# Substitutions in a nanobody against a DUF302 domain: a walk-through

Target, a DUF302 domain-containing protein from Mycobacteriaceae: MTEAVTTTTSHVATRLDIATSVPFETFCDALESAAPRFQRGPIDDIAARGGSWDEVLAAVARNAPHGLMIFSSLEAAPLMATAGIATRATGYLIGNHTIAERMFRHDPLALLYAPLRMLVHADDDGNAVLSLDQPSTLFGSLEDPRITAVGRELDGKVRGLLHAMGIEAHFPTDGD

Starting nanobody, 112 residues: EVQLVESGGGLVQAGGSLRLSCVASGITVSKSLMAWYRQPPGNERDWVATIIKDWTNYADSVKGRFTVSRDNAKNTLYLQMNSLEPEDTATYYCWDLKYNIWGQGTLVTVSS

Modelled complex:
Amino acid sequence: MTEAVTTTTSHVATRLDIATSVPFETFCDALESAAPRFQRGPIDDIAARGGSWDEVLAAVARNAPHGLMIFSSLEAAPLMATAGIATRATGYLIGNHTIAERMFRHDPLALLYAPLRMLVHADDDGNAVLSLDQPSTLFGSLEDPRITAVGRELDGKVRGLLHAMGIEAHFPTDGD
Amino acid sequence: EVQLVESGGGLVQAGGSLRLSCVASGITVSKSLMAWYRQPPGNERDWVATIIKDWTNYADSVKGRFTVSRDNAKNTLYLQMNSLEPEDTATYYCWDLKYNIWGQGTLVTVSS
Repeated sequence: MTEAVTTTTSHVATRLDIATSVPFETFCDALESAAPRFQRGPIDDIAARGGSWDEVLAAVARNAPHGLMIFSSLEAAPLMATAGIATRATGYLIGNHTIAERMFRHDPLALLYAPLRMLVHADDDGNAVLSLDQPSTLFGSLEDPRITAVGRELDGKVRGLLHAMGIEAHFPTDGD
Repeated sequence: EVQLVESGGGLVQAGGSLRLSCVASGITVSKSLMAWYRQPPGNERDWVATIIKDWTNYADSVKGRFTVSRDNAKNTLYLQMNSLEPEDTATYYCWDLKYNIWGQGTLVTVSS
């Protein structure tokens, strides 16, 4: 029997709940179009022929025109319907390897908060509510200004995706 | 490859109407998130309207005057602009969210 050593760190994270006024399915379709699924094939092809990191960056940029890709999604409704639960929600893991690299090089704990976890659920009117922990507050908990700066950049990318959909959302800044 | 080509711009008197067209290739307009933006002379590009399936949204400055629609058979997005004002003078751009692709723009000039 080996005794584990536990060190604890407490931090505050700001959860954003953004009422979009967009129908749930329409918002999910828009989000999935704005953040296309990660395409492994082009990356594998570059690696197989001994290509450069610049080629990887270009392929990622083509995959993610807005800088973010979906790595995973889970629709709750199909499974929950078997339990008689009609609530509609889809969870997403959304990110970009080349952005994560800029944090991971300084602290591997960055991968605890990257990729971003986003939840979309339908409110009582059937409209999408987007929920996430504000990236700058999660990455700010690691107390590295270089990582916090990338977290603020990610705040901007999430806000930019919403703006591209015609949705204006306010994100608090440090000191608000 | 994805291409967007706007047309229908021109000179119009205040209070008049115009219909802009955006012909798309390489995407299916009926299944896309698309938007209209405009760039007034000497200013930044401003959002005008978005369409996703049957859902539409408009900037406050154009709400009630502008209508976005599409013709699936022609794979074309439209912007119907009514009650035009001099402040609507701009180059109008069609935009596709998924590929982040812009058309070349079509100029609308509204004279007082």

DUF stands for "domain of unknown function". The site lies on one face of the target. Helical residues T26, D29, A30, S33, A34, H163, A164 and M165 form part of it, and loop residues V22, P23, P36, P65, H66, G166 and I167 form the rest. Much of this surface is small or greasy, with one acidic residue, D29, and two histidines.

Nothing here was tested at the bench: the structures and the effects on binding are all computed, and whether any of these designs really binds is unknown.

Residues are numbered sequentially along each chain, not by an antibody scheme. The starting nanobody is the first baseline, and the model could not place it reliably on the target. Each variant is compared with the baseline of the moment, which changes only when a variant is predicted to bind more strongly.

## N to G at position 100

This substitution, in the binder's CDR3, gave weaker predicted binding, so the baseline stayed. Neither N100 nor G100 could be assigned a dependable contact, because neither complex had a trustworthy pose. Glycine removes the whole polar side chain and loosens the loop, which may have contributed.

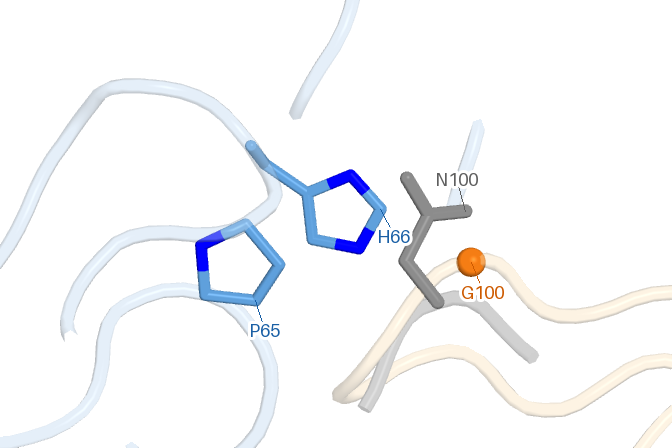
Close-up of N to G at position 100, with the old side chain in gray, the new one in orange and target residues P65 and H66 in blue. Dashes in these pictures mark polar contacts in a single prediction; the discussion ignores those that don't recur across predictions.

## T to W at position 50, with I to Q at position 52

Together, these two CDR2 substitutions weakened predicted binding, and the baseline was kept. One put a large aromatic ring in place of a small polar side chain; the other put a polar amide in place of a greasy one. With no reliable pose before or after, the contacts cannot say which change mattered.

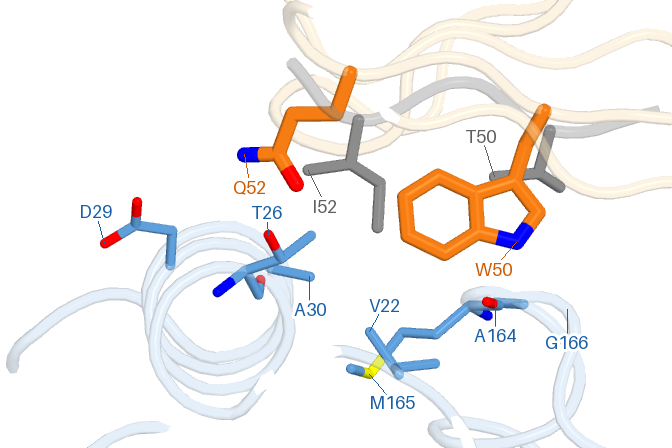
Close-up of T to W at position 50 and I to Q at position 52, with target residues V22, T26, D29, A30, A164, M165 and G166.

## T to D at position 50, with K to R at position 98

The pair joined a CDR2 change to a CDR3 change, and predicted binding was again weaker than the baseline's, which carried on. D50 brought a new negative charge, while R98 kept the positive charge of K98. The charge at position 50 is therefore the larger chemical change, but no settled pose links it to the result.

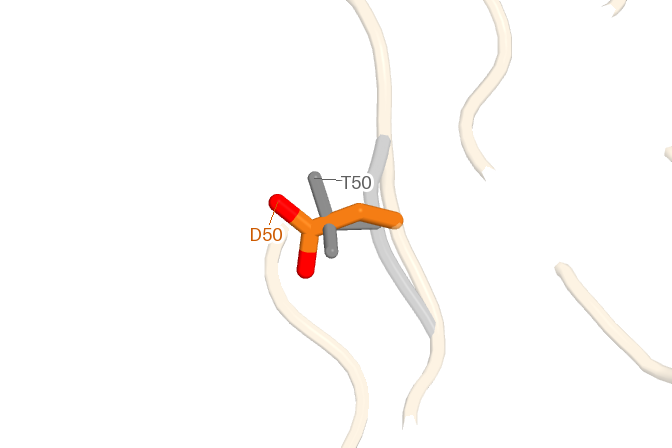
Close-up of T to D at position 50, with the old binder laid onto the new pose and no target residue close enough to be drawn.

## K to N at position 98, with Y to W at position 99

Both substitutions sit in CDR3. The model expected weaker binding, and the baseline did not change. N98 is shorter than lysine and uncharged; W99 is bulkier than tyrosine and lacks its hydroxyl. Since the docking stayed uncertain, neither loss can be tied to a target residue, nor the two effects separated.

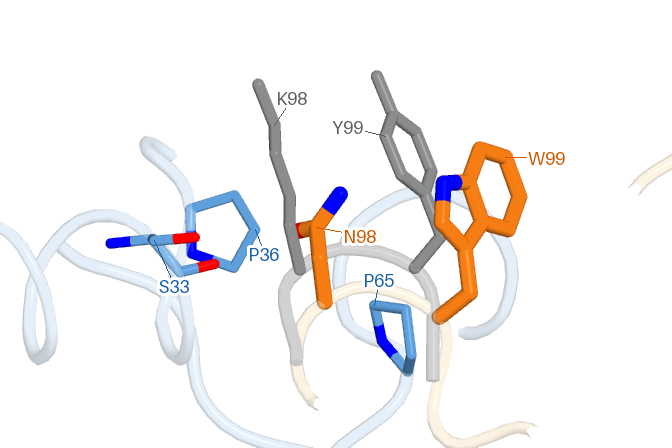
Close-up of K to N at position 98 and Y to W at position 99, with target residues S33, P36 and P65.

## L to I at position 33, with L to F at position 97

One substitution is in CDR1, the other in CDR3, and the combination had weaker predicted binding. The baseline remained in place. All four side chains involved are greasy, so the difference is one of shape and size: isoleucine branches closer to the backbone, and phenylalanine is a flat ring. No dependable contacts were available to explain the drop.

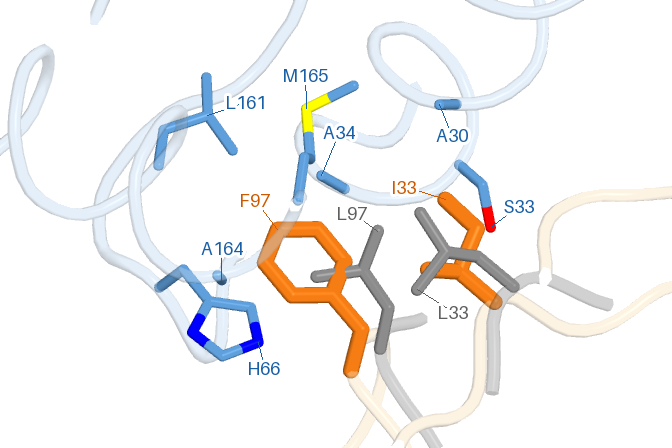
Close-up of L to I at position 33 and L to F at position 97, with target residues A30, S33, A34, H66, L161, A164 and M165.

## K to L at position 53, with W to F at position 55

Predicted binding fell with this CDR2 pair, leaving the baseline as it was. L53 gave up lysine's positive charge, and F55 kept an aromatic ring but a smaller one. Either could have cost something, yet the interface was still unresolved and the pair does not separate them.

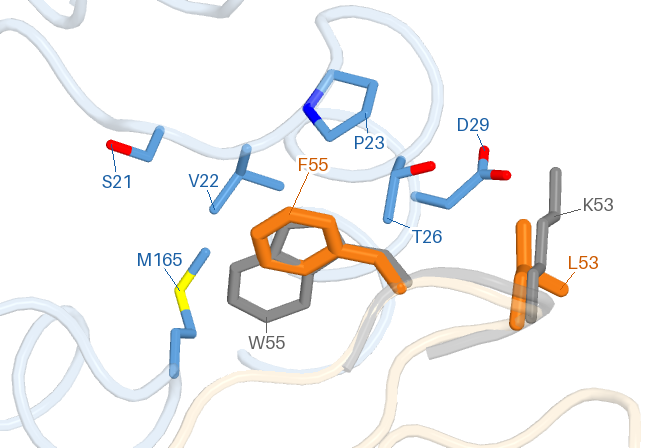
Close-up of K to L at position 53 and W to F at position 55, with target residues S21, V22, P23, T26, D29 and M165.

## L to I at position 97, with Y to L at position 99

These two CDR3 substitutions gave stronger predicted binding, and the variant became the new baseline. It also had a pose the model could support. The backbone of I97 hydrogen-bonded to the target's H66, while its side chain rested against A164. L99 made only slight contact with P65. Position 97 thus had the more substantial contacts, though the pair does not prove that it earned the gain.

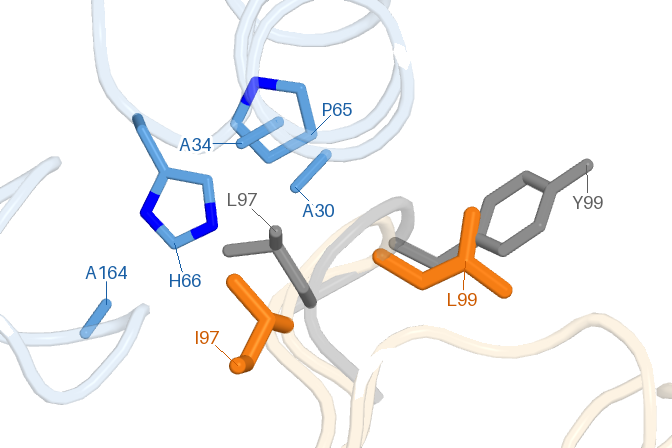
Close-up of L to I at position 97 and Y to L at position 99, with target residues A30, A34, P65, H66 and A164.

## W to M at position 55, with L to F at position 99

Far weaker binding was predicted for this pairing of a CDR2 and a CDR3 change, so the baseline was retained. In the baseline, W55 lay against the target's V22, P23 and T26, whereas L99 only grazed P65. The variant had no dependable pose. Losing tryptophan's broad aromatic surface is a plausible cause, but F99 came with it and may share the blame.

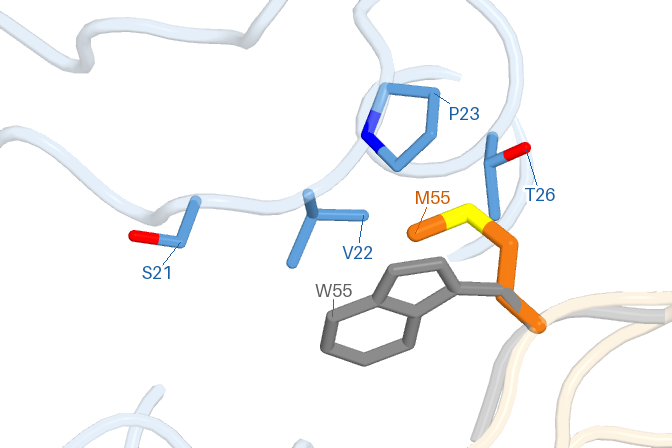
Close-up of W to M at position 55, with the variant laid onto the earlier design's pose and target residues S21, V22, P23 and T26.

## I to T at position 52

On its own, this CDR2 substitution made predicted binding far weaker, and the baseline held. I52 had been nestled against the target's T26 and A30. T52 is smaller and carries a hydroxyl, and with it the model no longer settled on a pose. The likely reason is lost greasy surface at this position.

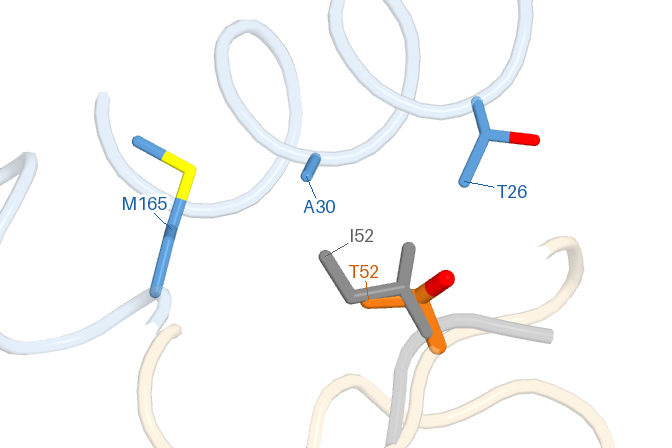
Close-up of I to T at position 52, with the variant laid onto the earlier design's pose and target residues T26, A30 and M165.

## I to P at position 97, with N to G at position 100

With both CDR3 substitutions present, predicted binding was far weaker; the baseline went forward unchanged. It had relied on I97 for a backbone hydrogen bond to the target's H66 and for contact with A164, and on N100 for a further contact with H66. None of these could be confirmed in the variant. Proline restricts the backbone, which may have disturbed the bond, but G100 also removed a side chain.

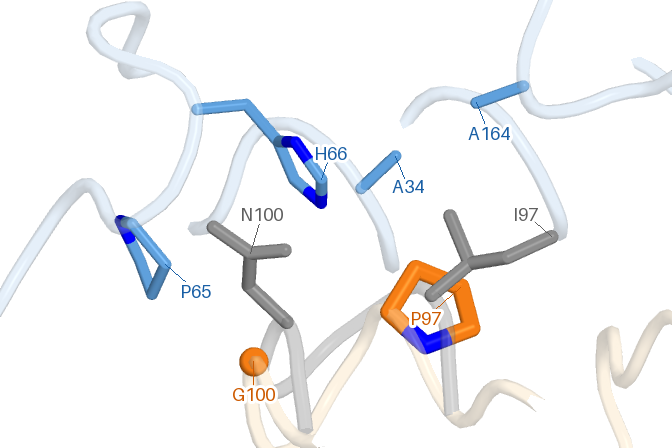
Close-up of I to P at position 97 and N to G at position 100, with the variant laid onto the earlier design's pose and target residues A34, P65, H66 and A164.

## N to D at position 57, with L to N at position 99

This CDR2 and CDR3 pair led to far weaker predicted binding and left the baseline standing. The side chain of N57 had hydrogen-bonded to the backbone of the target's G166, and L99 had touched P65 lightly. Neither contact could be placed with confidence afterward. Swapping a neutral amide for a negative charge at position 57 may have upset the hydrogen bond, though N99 cannot be ruled out as a contributor.

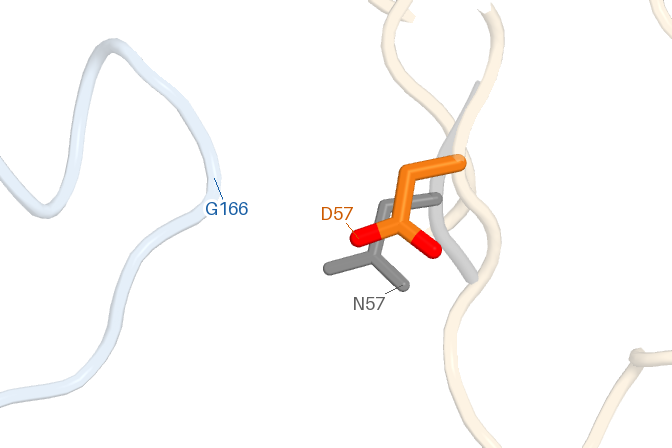
Close-up of N to D at position 57, with target residue G166.

## K to R at position 53

Here predicted binding was about the same, and the existing baseline was kept. In CDR2, K53 lay against the target's D29 and formed a salt bridge with it. R53 did both as well. Both side chains are long and positively charged, which probably explains why the exchange made so little difference.

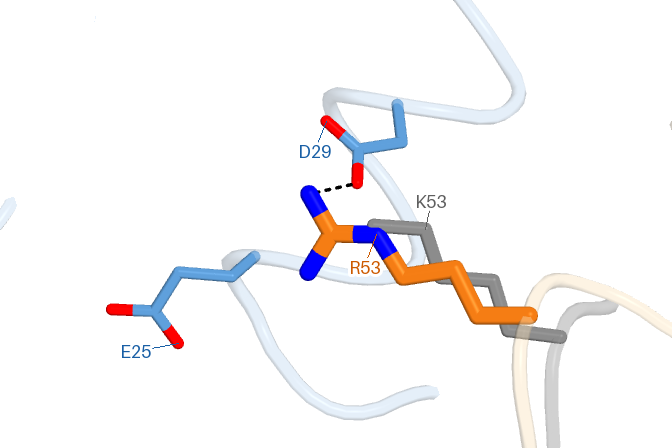
Close-up of K to R at position 53, with target residues E25 and D29.

## I to V at position 97

This single CDR3 substitution made predicted binding far stronger, and the variant became the baseline. V97 kept the backbone hydrogen bond to the target's H66 and the contact with A164, and its side chain now also met A34 and H66. Elsewhere, L33 gained M165, T50 gained G166 and I52 gained D29, while I52 lost T26 and W55 lost P23. The slightly smaller valine may simply fit better beside these residues.

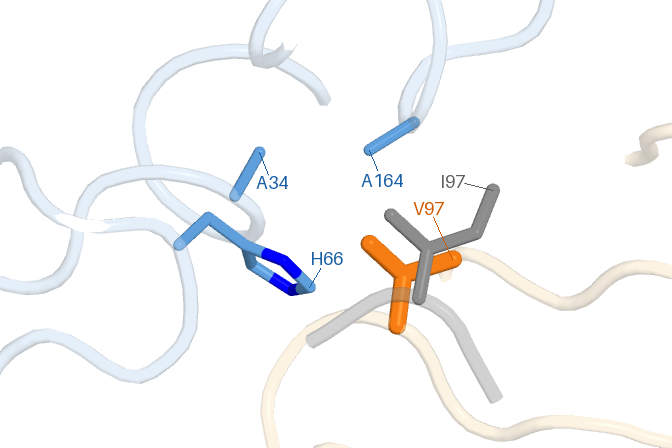
Close-up of I to V at position 97, with target residues A34, H66 and A164.

## I to L at position 52, with K to Y at position 53

Stronger binding was predicted for this CDR2 pair, which was carried forward as the baseline. I52 had touched the target's D29 and A30; L52 reached T26 as well. At position 53, lysine's salt bridge with D29 gave way to a tyrosine that hydrogen-bonded to D29 and lay against both D29 and T26. Tyrosine can offer a ring and a polar group at once, a likely advantage here, but the two substitutions were not separated.

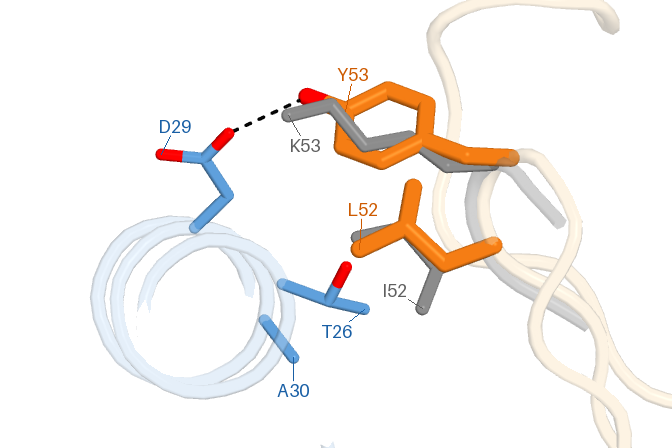
Close-up of I to L at position 52 and K to Y at position 53, with target residues T26, D29 and A30.

## T to A at position 50, with Y to V at position 53

The outcome for these two CDR2 substitutions was far weaker predicted binding, with no change of baseline. T50 had rested on the target's G166, but A50 only brushed A164. V53 held no lasting contact, so Y53's hydrogen bond to D29 and its packing there and on T26 were gone. L33 lost S33 and M165, and L52 lost T26. New contacts from W47, N57 and K98 did not make up for this. Valine has neither a ring nor a polar group, a probable part of the loss.

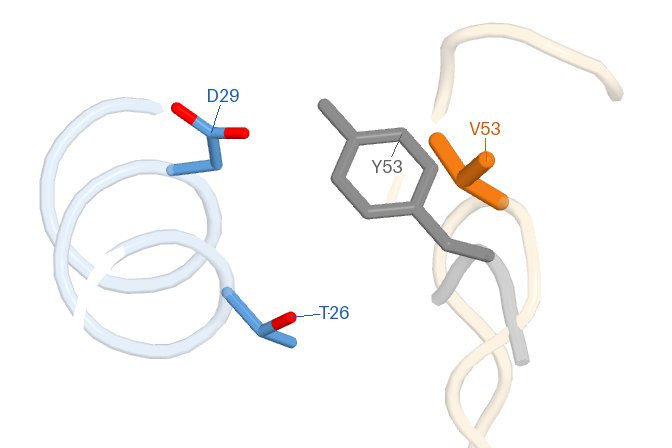
Close-up of Y to V at position 53, with target residues T26 and D29.

## K to M at position 98

Alone in CDR3, this substitution brought far weaker predicted binding, and the baseline stayed in force. K98 had lain against the target's S33. M98 still did, and it added P36, while Y53 lost its contact with T26. These modest shifts do not account for so large a drop. Losing lysine's positive charge may matter, but no charged partner was seen.

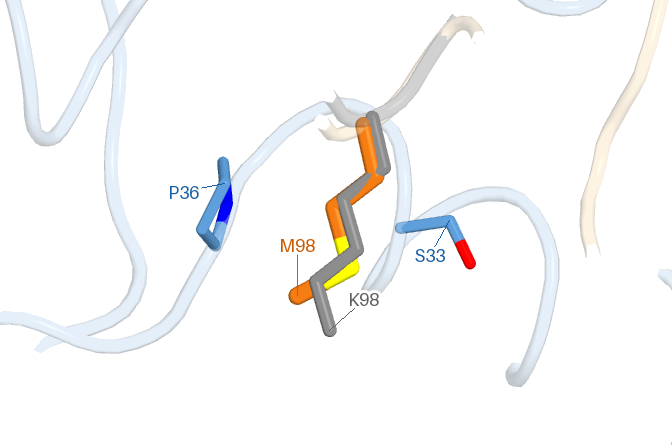
Close-up of K to M at position 98, with target residues S33 and P36.

## Y to N at position 53

Predicted binding was weaker with this lone CDR2 substitution, so the baseline was not replaced. Y53 had packed against the target's T26 and D29 and hydrogen-bonded to D29. N53 managed only a faint touch on D29, and T50 lost its contact with G166. Asparagine is polar but small and has no ring, so it probably could not cover the same surface.

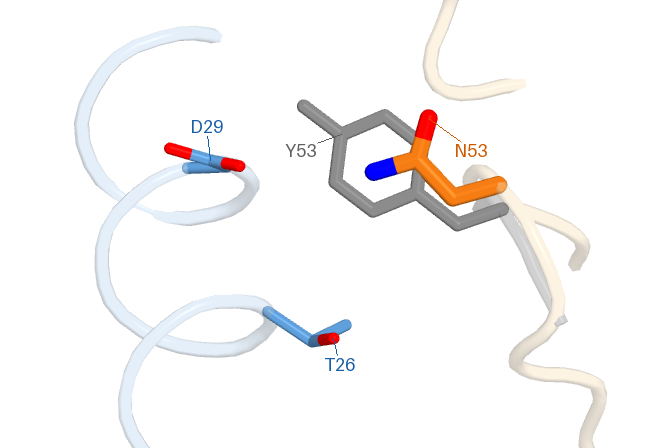
Close-up of Y to N at position 53, with target residues T26 and D29.

## L to V at position 52, with N to H at position 57

These CDR2 substitutions left predicted binding far weaker, and the baseline was unchanged. L52 had covered the target's T26, D29 and A30, and the side chain of N57 had hydrogen-bonded to the backbone of G166. The model gave no reliable pose for the variant. Valine is smaller than leucine, and histidine replaces the amide with a ring; either may have hurt, and the pair cannot say which.

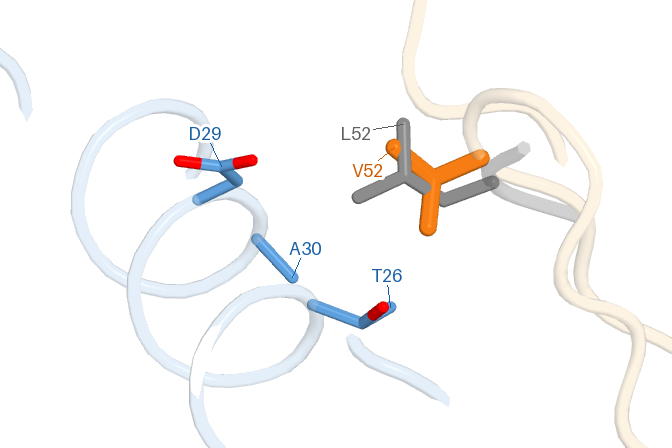
Close-up of L to V at position 52, with target residues T26, D29 and A30.

## The best design

The last baseline is the overall best, with far stronger predicted binding than the starting nanobody and a confident computed pose. It differs from the start by I to L at position 52, K to Y at 53, L to V at 97 and Y to L at 99.

Final nanobody: EVQLVESGGGLVQAGGSLRLSCVASGITVSKSLMAWYRQPPGNERDWVATILYDWTNYADSVKGRFTVSRDNAKNTLYLQMNSLEPEDTATYYCWDVKLNIWGQGTLVTVSS

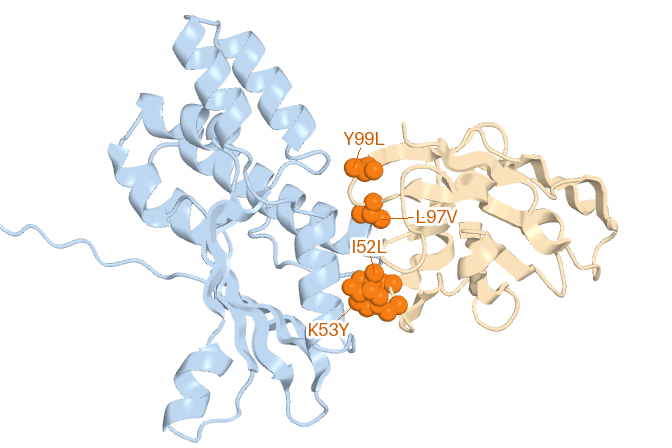
The whole final complex, with the target in pale blue, the binder in pale orange and the side chains that differ from the start as orange spheres.

## What this target wants from a binder

The predictions favor a CDR2 that covers the target's first helix. Position 52 wants a greasy side chain of good size: threonine alone did badly, while leucine's gain came alongside Y53. Position 53 does best with a side chain that both covers T26 and D29 and bonds to D29. Tyrosine does this; lysine and arginine were interchangeable partners for the acid, and asparagine was too slight.

W55 lies against the target's V22, T26 and I167, and both replacements did worse, though always with a second change. N57, bonded through its side chain to the backbone of G166, carries the same caution. T50 touches G166, and tryptophan, aspartate and alanine there all came in weaker pairs.

In CDR3, valine at position 97 is the clearest preference: small, greasy and joined by its backbone to H66. Proline there is best avoided, though it was tested only together with G100. N100 meets P65 and H66, and glycine alone in its place was weaker even before a pose was available. Lysine at 98 is worth keeping, although its contacts do not show why. Position 99 remains unsettled, since it never changed alone.

L33 and W95 complete the interface, L33 against A30, S33 and M165, and W95 against H66 and A164. Overall, the predictions favor snug greasy contacts with a few well-placed polar bonds, and they disfavor trimming the side chains that cover the helix.